The target is a PIN domain-containing protein from Betaproteobacteria.

Target sequence: MRLVLDTNIVMDMLHFANPHTQPIRAAIASGAVQCFTDADCLAELERVTGYPAFGLDAAARAALLAEYRAFALRCDAPPGEDEKAYGLPRCRDADDQKFLILGARCAADLLVTRDKLLLKLARHRHKPPPYAILTAEAARARLPSQDAATDIV

Starting minibinder sequence: QNYNSPVLKKIMEMAKEKLEKAKKKKGGPLTDKEAEKVAEKFLEEQKDLIPKWFREDMKEEIKEINKQ

Modelled complex:
Amino acid sequence: MRLVLDTNIVMDMLHFANPHTQPIRAAIASGAVQCFTDADCLAELERVTGYPAFGLDAAARAALLAEYRAFALRCDAPPGEDEKAYGLPRCRDADDQKFLILGARCAADLLVTRDKLLLKLARHRHKPPPYAILTAEAARARLPSQDAATDIV
Amino acid sequence: QNYNSPVLKKIMEMAKEKLEKAKKKKGGPLTDKEAEKVAEKFLEEQKDLIPKWFREDMKEEIKEINKQ
């Protein structure tokens, strides 16, 4: 299973330790699912972790960024990428379009977000993305079964 | 959502004070639209401290506080 995480989910998972993100974090850590990022998404996380509201000193910020880089796989844009060829809907928040594009590029099964504008695009009538867009709470039902290891009798 | 940062806790306290001041000025409880307007104005003033997507989260939290 292949995931893309919106920046707000990365912060929920790594900074806020939100309970709804814990099953996703565990599934990534175990290798049950693969999480993807690219240069633009990493750059946004770097900017966001610098906001005073989160109270991250330099060491805590560096540790958060290092953890995300360690578990997320790189899927950077190839030279000459034609973003329009993916046939994706346009997000009203132009800053969020990069997550839709990354999802198509890395053949994601799921984009996880809290953003209502992104969630709404999952049911776009003319250009639905080729993956699901869900909240962390809803994404739990899509994770590989925790009983898979006990089924190897 | 968990608001453990001292900055976020202070901002939420200030938002509660803004809601109380608005209730006193009106002489009664705020509607959802009135509370939203107070929250949006206050959170825009905090734009250098809080990213846009998180200000939207905080706006919804402030609206819930007003319903109490």

All structures and binding effects here are computed rather than measured, and they may be mistaken.

## Round 1: W53->L

Is W53->L, in the binder's third helix, favourable or unfavourable for binding? Unfavourable, by prediction. The tryptophan lies against the target's N8, M11, V48, F54 and R114, whereas the leucine variant cannot be placed reliably on the target. Leucine is hydrophobic too, but probably too small to span that surface.

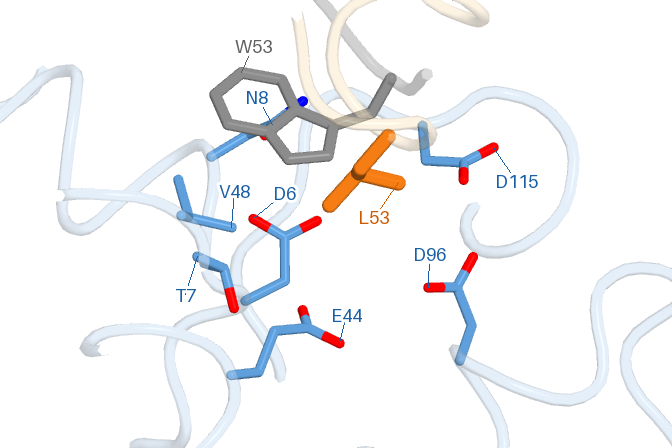
W53->L near target residues including N8 and V48, with the old side chain gray, the new one orange and the target's residues blue. Throughout, dashed lines are the polar contacts of just the one model drawn; only those that persist from model to model count as bonds in the text.

## Round 2: F54->Y

Does F54->Y, at the next binder position, impair binding? Yes, it is predicted to. The binder's phenylalanine nestles against the target's F16 and F54, and with tyrosine the binding pose becomes uncertain. The added hydroxyl may be unwelcome among these nonpolar rings.

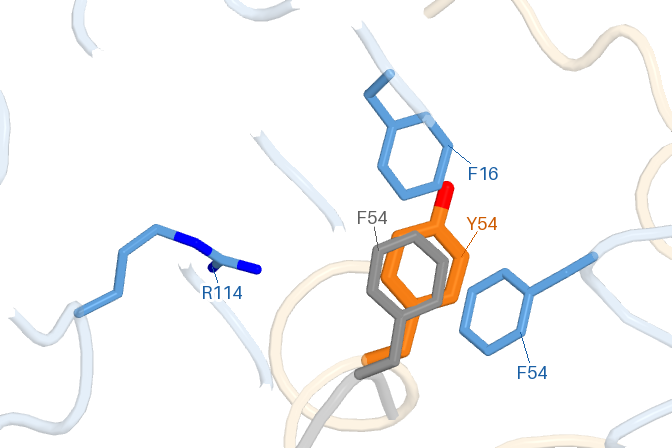
F54->Y with the target's F16, F54 and R114.

## Round 3: P51->M

If P51->M were built, in the loop before the binder's third helix, would it beat the best design so far? Probably not; it is expected to fall far short. The proline rests against the target's V48, Y51 and F54, but methionine yields no dependable pose. A flexible side chain may be a poor replacement for a compact ring that also restrains the backbone.

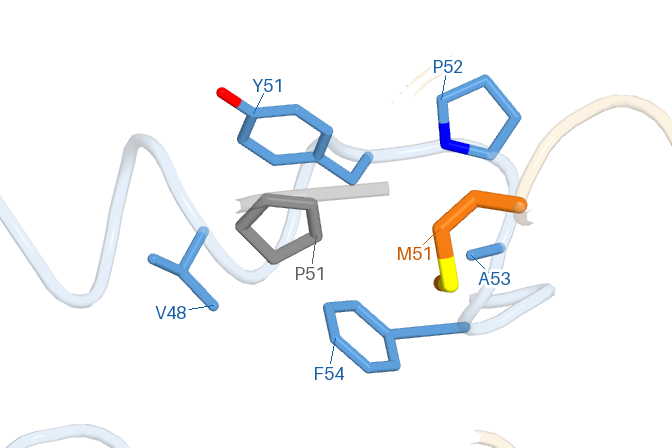
P51->M laid onto the earlier design's pose, with target residues including V48, Y51 and F54.

## Round 4: P51->W

What do you think: does P51->W make the binder stick better? No, predicted binding is much worse. Tryptophan might seem a natural partner for the target's aromatic Y51 and F54, yet it too leaves the pose unresolved. Proline's shape and stiffness apparently matter more than extra hydrophobic surface.

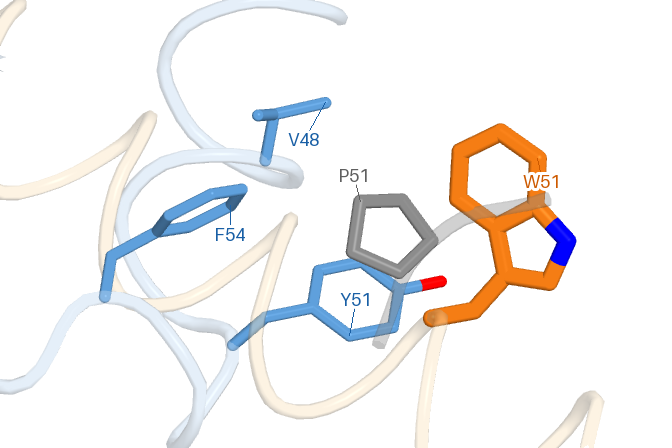
P51->W laid onto the earlier design's pose, with the target's V48, Y51 and F54.

## Round 5: L8->H and L49->T

Do L8->H in the binder's first helix and L49->T in its second bring about stronger binding? No, modelled binding weakens. L8 touches the target's A53, while L49 leans on the target's P52 and forms a backbone-to-backbone hydrogen bond with A53. The variant has no trustworthy pose. Both substitutions add polarity beside nonpolar side chains, a possible cause, but their effects cannot be separated.

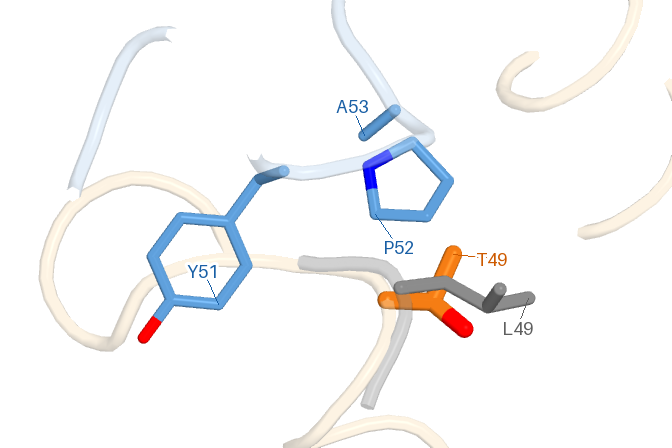
L49->T with the target's Y51, P52 and A53.

## Round 6: V7->H

Does V7->H, in the binder's first helix, give better affinity? No, the computed affinity is poorer. Valine sits against the target's P52 and A53, and with histidine the binder finds no convincing placement. Those side chains offer no hydrogen-bonding partner, so a nonpolar neighbour presumably suits them better.

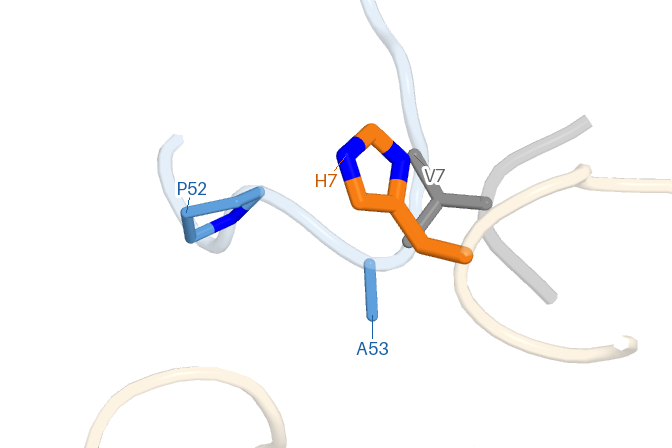
V7->H with the target's P52 and A53.

## Round 7: K47->R and P51->A

Is K47->R, in the binder's second helix, favourable or unfavourable together with P51->A? The pair is predicted to be strongly unfavourable. K47 only grazes the target's Y51, whereas P51 meets V48, Y51 and F54; after the change, the pose is uncertain. The earlier rounds make the lost proline the likelier cause, although the arginine cannot be cleared.

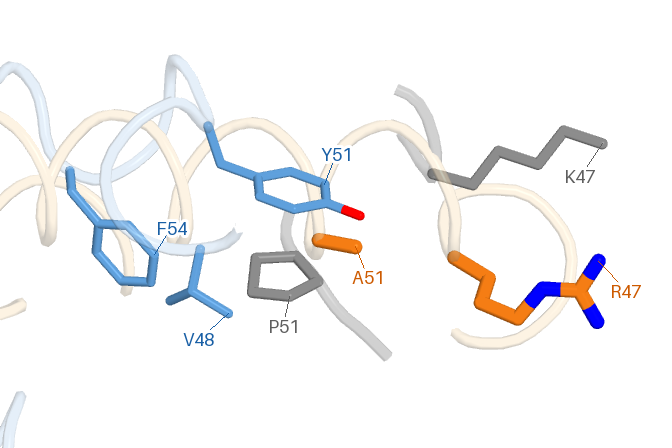
P51->A and K47->R laid onto the earlier design's pose, with the target's V48, Y51 and F54.

## Round 8: L8->A

Does L8->A, in the binder's first helix, impair binding? No, it greatly improves predicted binding. Leucine presses against the target's A53 and alanine merely brushes it, but the binder's F54 now reaches A53 as well. Trimming the side chain may let that ring settle closer, and alanine also suits a helix. This variant becomes the best design so far.

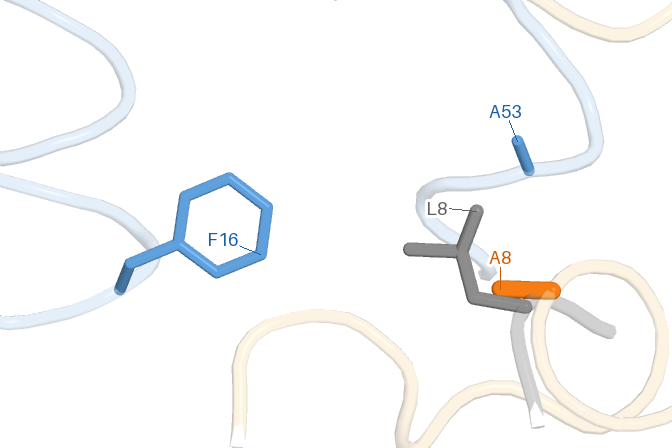
L8->A with the target's F16 and A53.

## Round 9: Q1->G and K10->E

Would a variant with Q1->G at the binder's N-terminus and K10->E in its first helix beat the best design so far? Most likely, yes, according to the prediction. Neither position keeps steady contact with the target, before or after, so contacts do not explain the gain, and neither substitution can take the credit alone. Both are carried forward alongside A8.

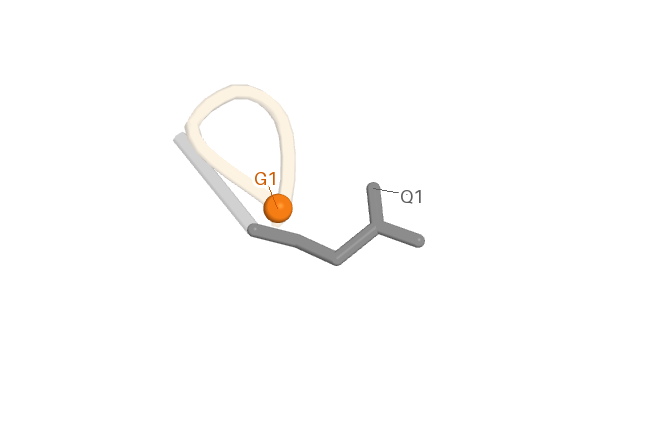
Q1->G, with no target residue close enough to be drawn.

## Round 10: D48->S and L49->F

In your view, do D48->S and L49->F, in the binder's second helix, make it stick better? No, predicted binding stays roughly where it was. Serine, like aspartate, only skims the target's Y51 and P52. Phenylalanine keeps leucine's contact with P52 and the hydrogen bond to A53, which needs only backbone atoms. The similar contacts fit the similar result, and the pair is not kept.

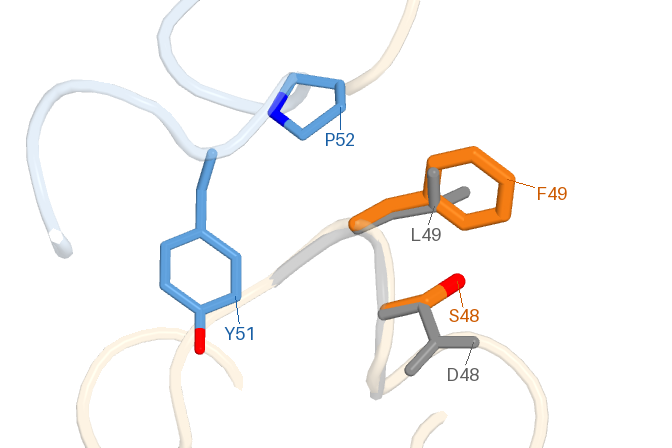
L49->F and D48->S with the target's Y51 and P52.

## Round 11: F54->M

Does F54->M, in the binder's third helix, bring about stronger binding? No, modelled binding weakens sharply. Methionine still meets the target's A53 and F54 but loses F16. The binder's Y3 picks up F16 and its W53 reaches the target's T7, evidently without making up the loss. Taken with the tyrosine result, this suggests the site prefers a plain, nonpolar aromatic ring.

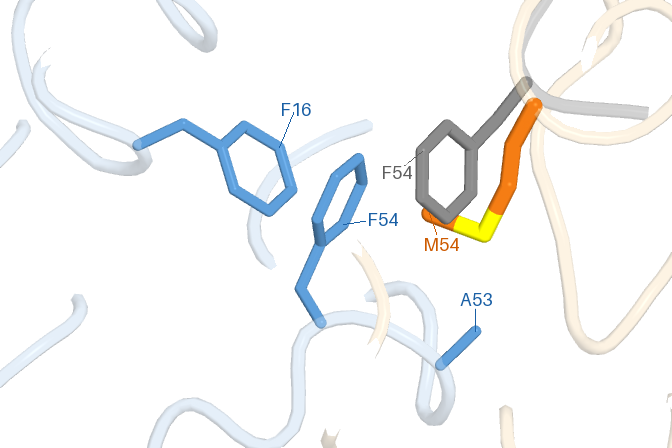
F54->M with the target's F16, A53 and F54.

## Round 12: V7->S

Does V7->S, in the binder's first helix, give better affinity? No, the computed affinity is far poorer. Valine covers the target's P52 and A53, while the serine variant has no reliable pose. A smaller polar residue and a larger one have now both lost ground, which points to a need for nonpolar contact here.

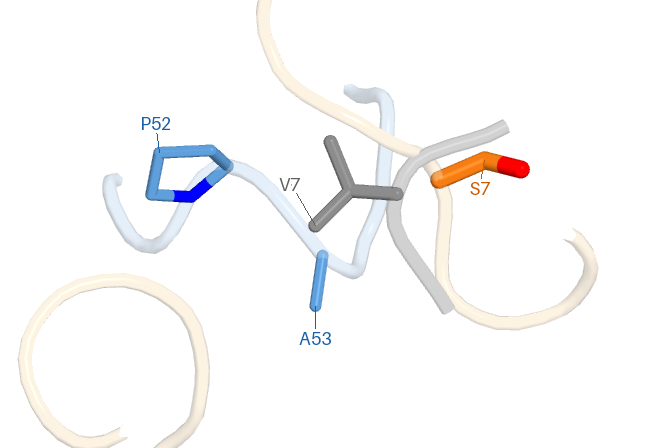
V7->S with the target's P52 and A53.

## Round 13: N2->S

Is N2->S, in the binder's N-terminal loop, favourable or unfavourable for binding? Strongly unfavourable, by prediction. In the best design so far, the asparagine lies against the target's F16, which serine hardly reaches. An amide can rest against an aromatic ring, and serine may lack the shape to do likewise.

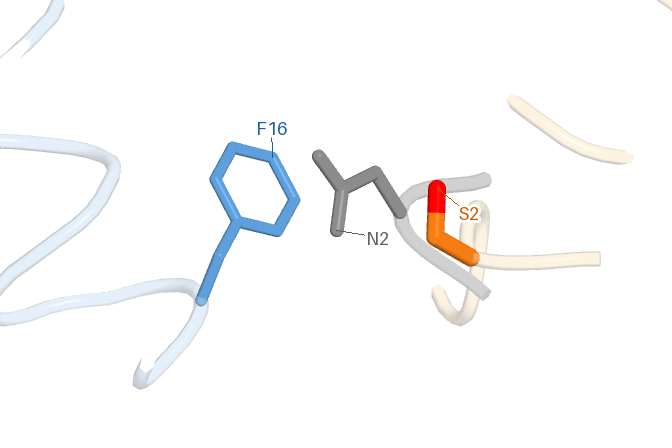
N2->S with the target's F16.

## Round 14: I50->A

Does I50->A, in the loop after the binder's second helix, impair binding? No, predicted binding improves. Isoleucine bears on the target's A53, whereas alanine makes only glancing contact with Y51 and A53, and the binder's W53 also loses the target's V48. These losses do not explain the gain, though, as at position 8, less bulk near A53 may ease the fit. A50 joins the best design so far.

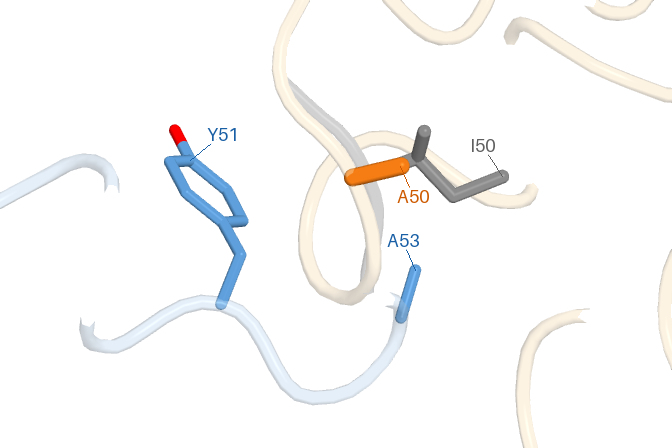
I50->A with the target's Y51 and A53.

## Round 15: L49->M

If L49->M were built, at the end of the binder's second helix, would it beat the best design so far? Probably not; they are expected to be even. Methionine preserves both the contact with the target's P52 and the backbone hydrogen bond to A53. The position seems to accept several sizeable hydrophobic side chains, and leucine stays.

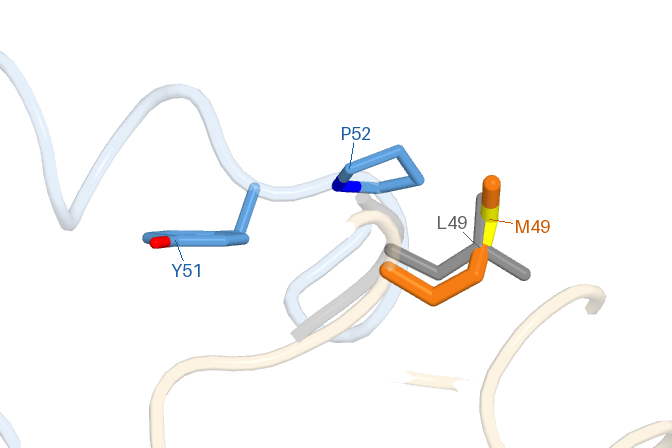
L49->M with the target's Y51 and P52.

## Round 16: N2->F

What is your guess: does N2->F, in the binder's N-terminal loop, make it stick better? No, predicted binding is worse. One might hope for ring stacking with the target's F16, but phenylalanine scarcely touches it, where asparagine fits closely. Since serine also lets that contact slip, asparagine's particular geometry seems to matter more than size or hydrophobicity.

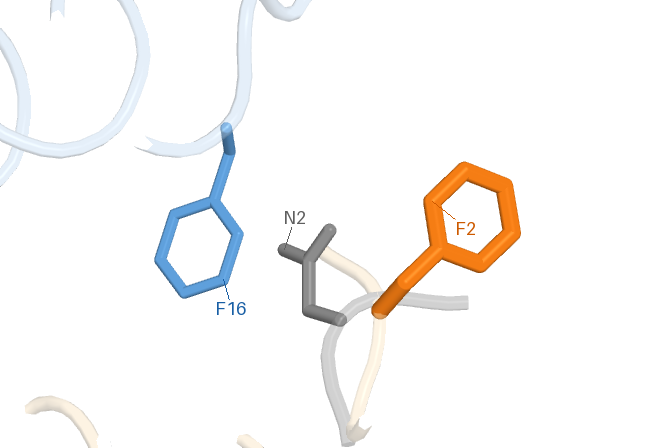
N2->F with the target's F16.

## What this target wants

The best design overall comes from round 14 and carries Q1->G, L8->A, K10->E and I50->A. It is predicted to bind far better than the starting design, with a confidently modelled interface.

Final sequence: GNYNSPVAKEIMEMAKEKLEKAKKKKGGPLTDKEAEKVAEKFLEEQKDLAPKWFREDMKEEIKEINKQ

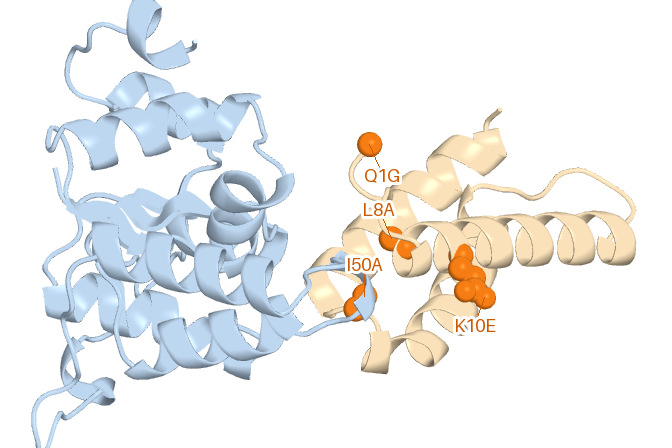
The whole final complex, with the target pale blue, the binder pale orange and the side chains that differ from the start as orange spheres.

The predictions favour keeping the binder's ring-bearing core: P51 against the target's Y51 and F54, W53 across the target's N8, M11, F54 and R114, and F54 against the target's F16, A53 and F54. They also favour the binder's N2 beside F16, its nonpolar V7 over P52 and A53, and leucine or a comparable hydrophobic residue at binder position 49, whose backbone bonds to A53. The binder's S5 hydrogen-bonds to the backbone of A53 and its D57 forms a salt bridge with R114; both persist, though neither is tested by substitution.

Near the target's A53, the predictions prefer alanine to the bulkier starting residues at binder positions 8 and 50. They favour G1 and E10 as a pair, for reasons the contacts leave open. On the binder, they argue against polar residues at position 7, swapping N2 for serine or phenylalanine, and replacing P51, W53 or F54, even with another hydrophobic side chain.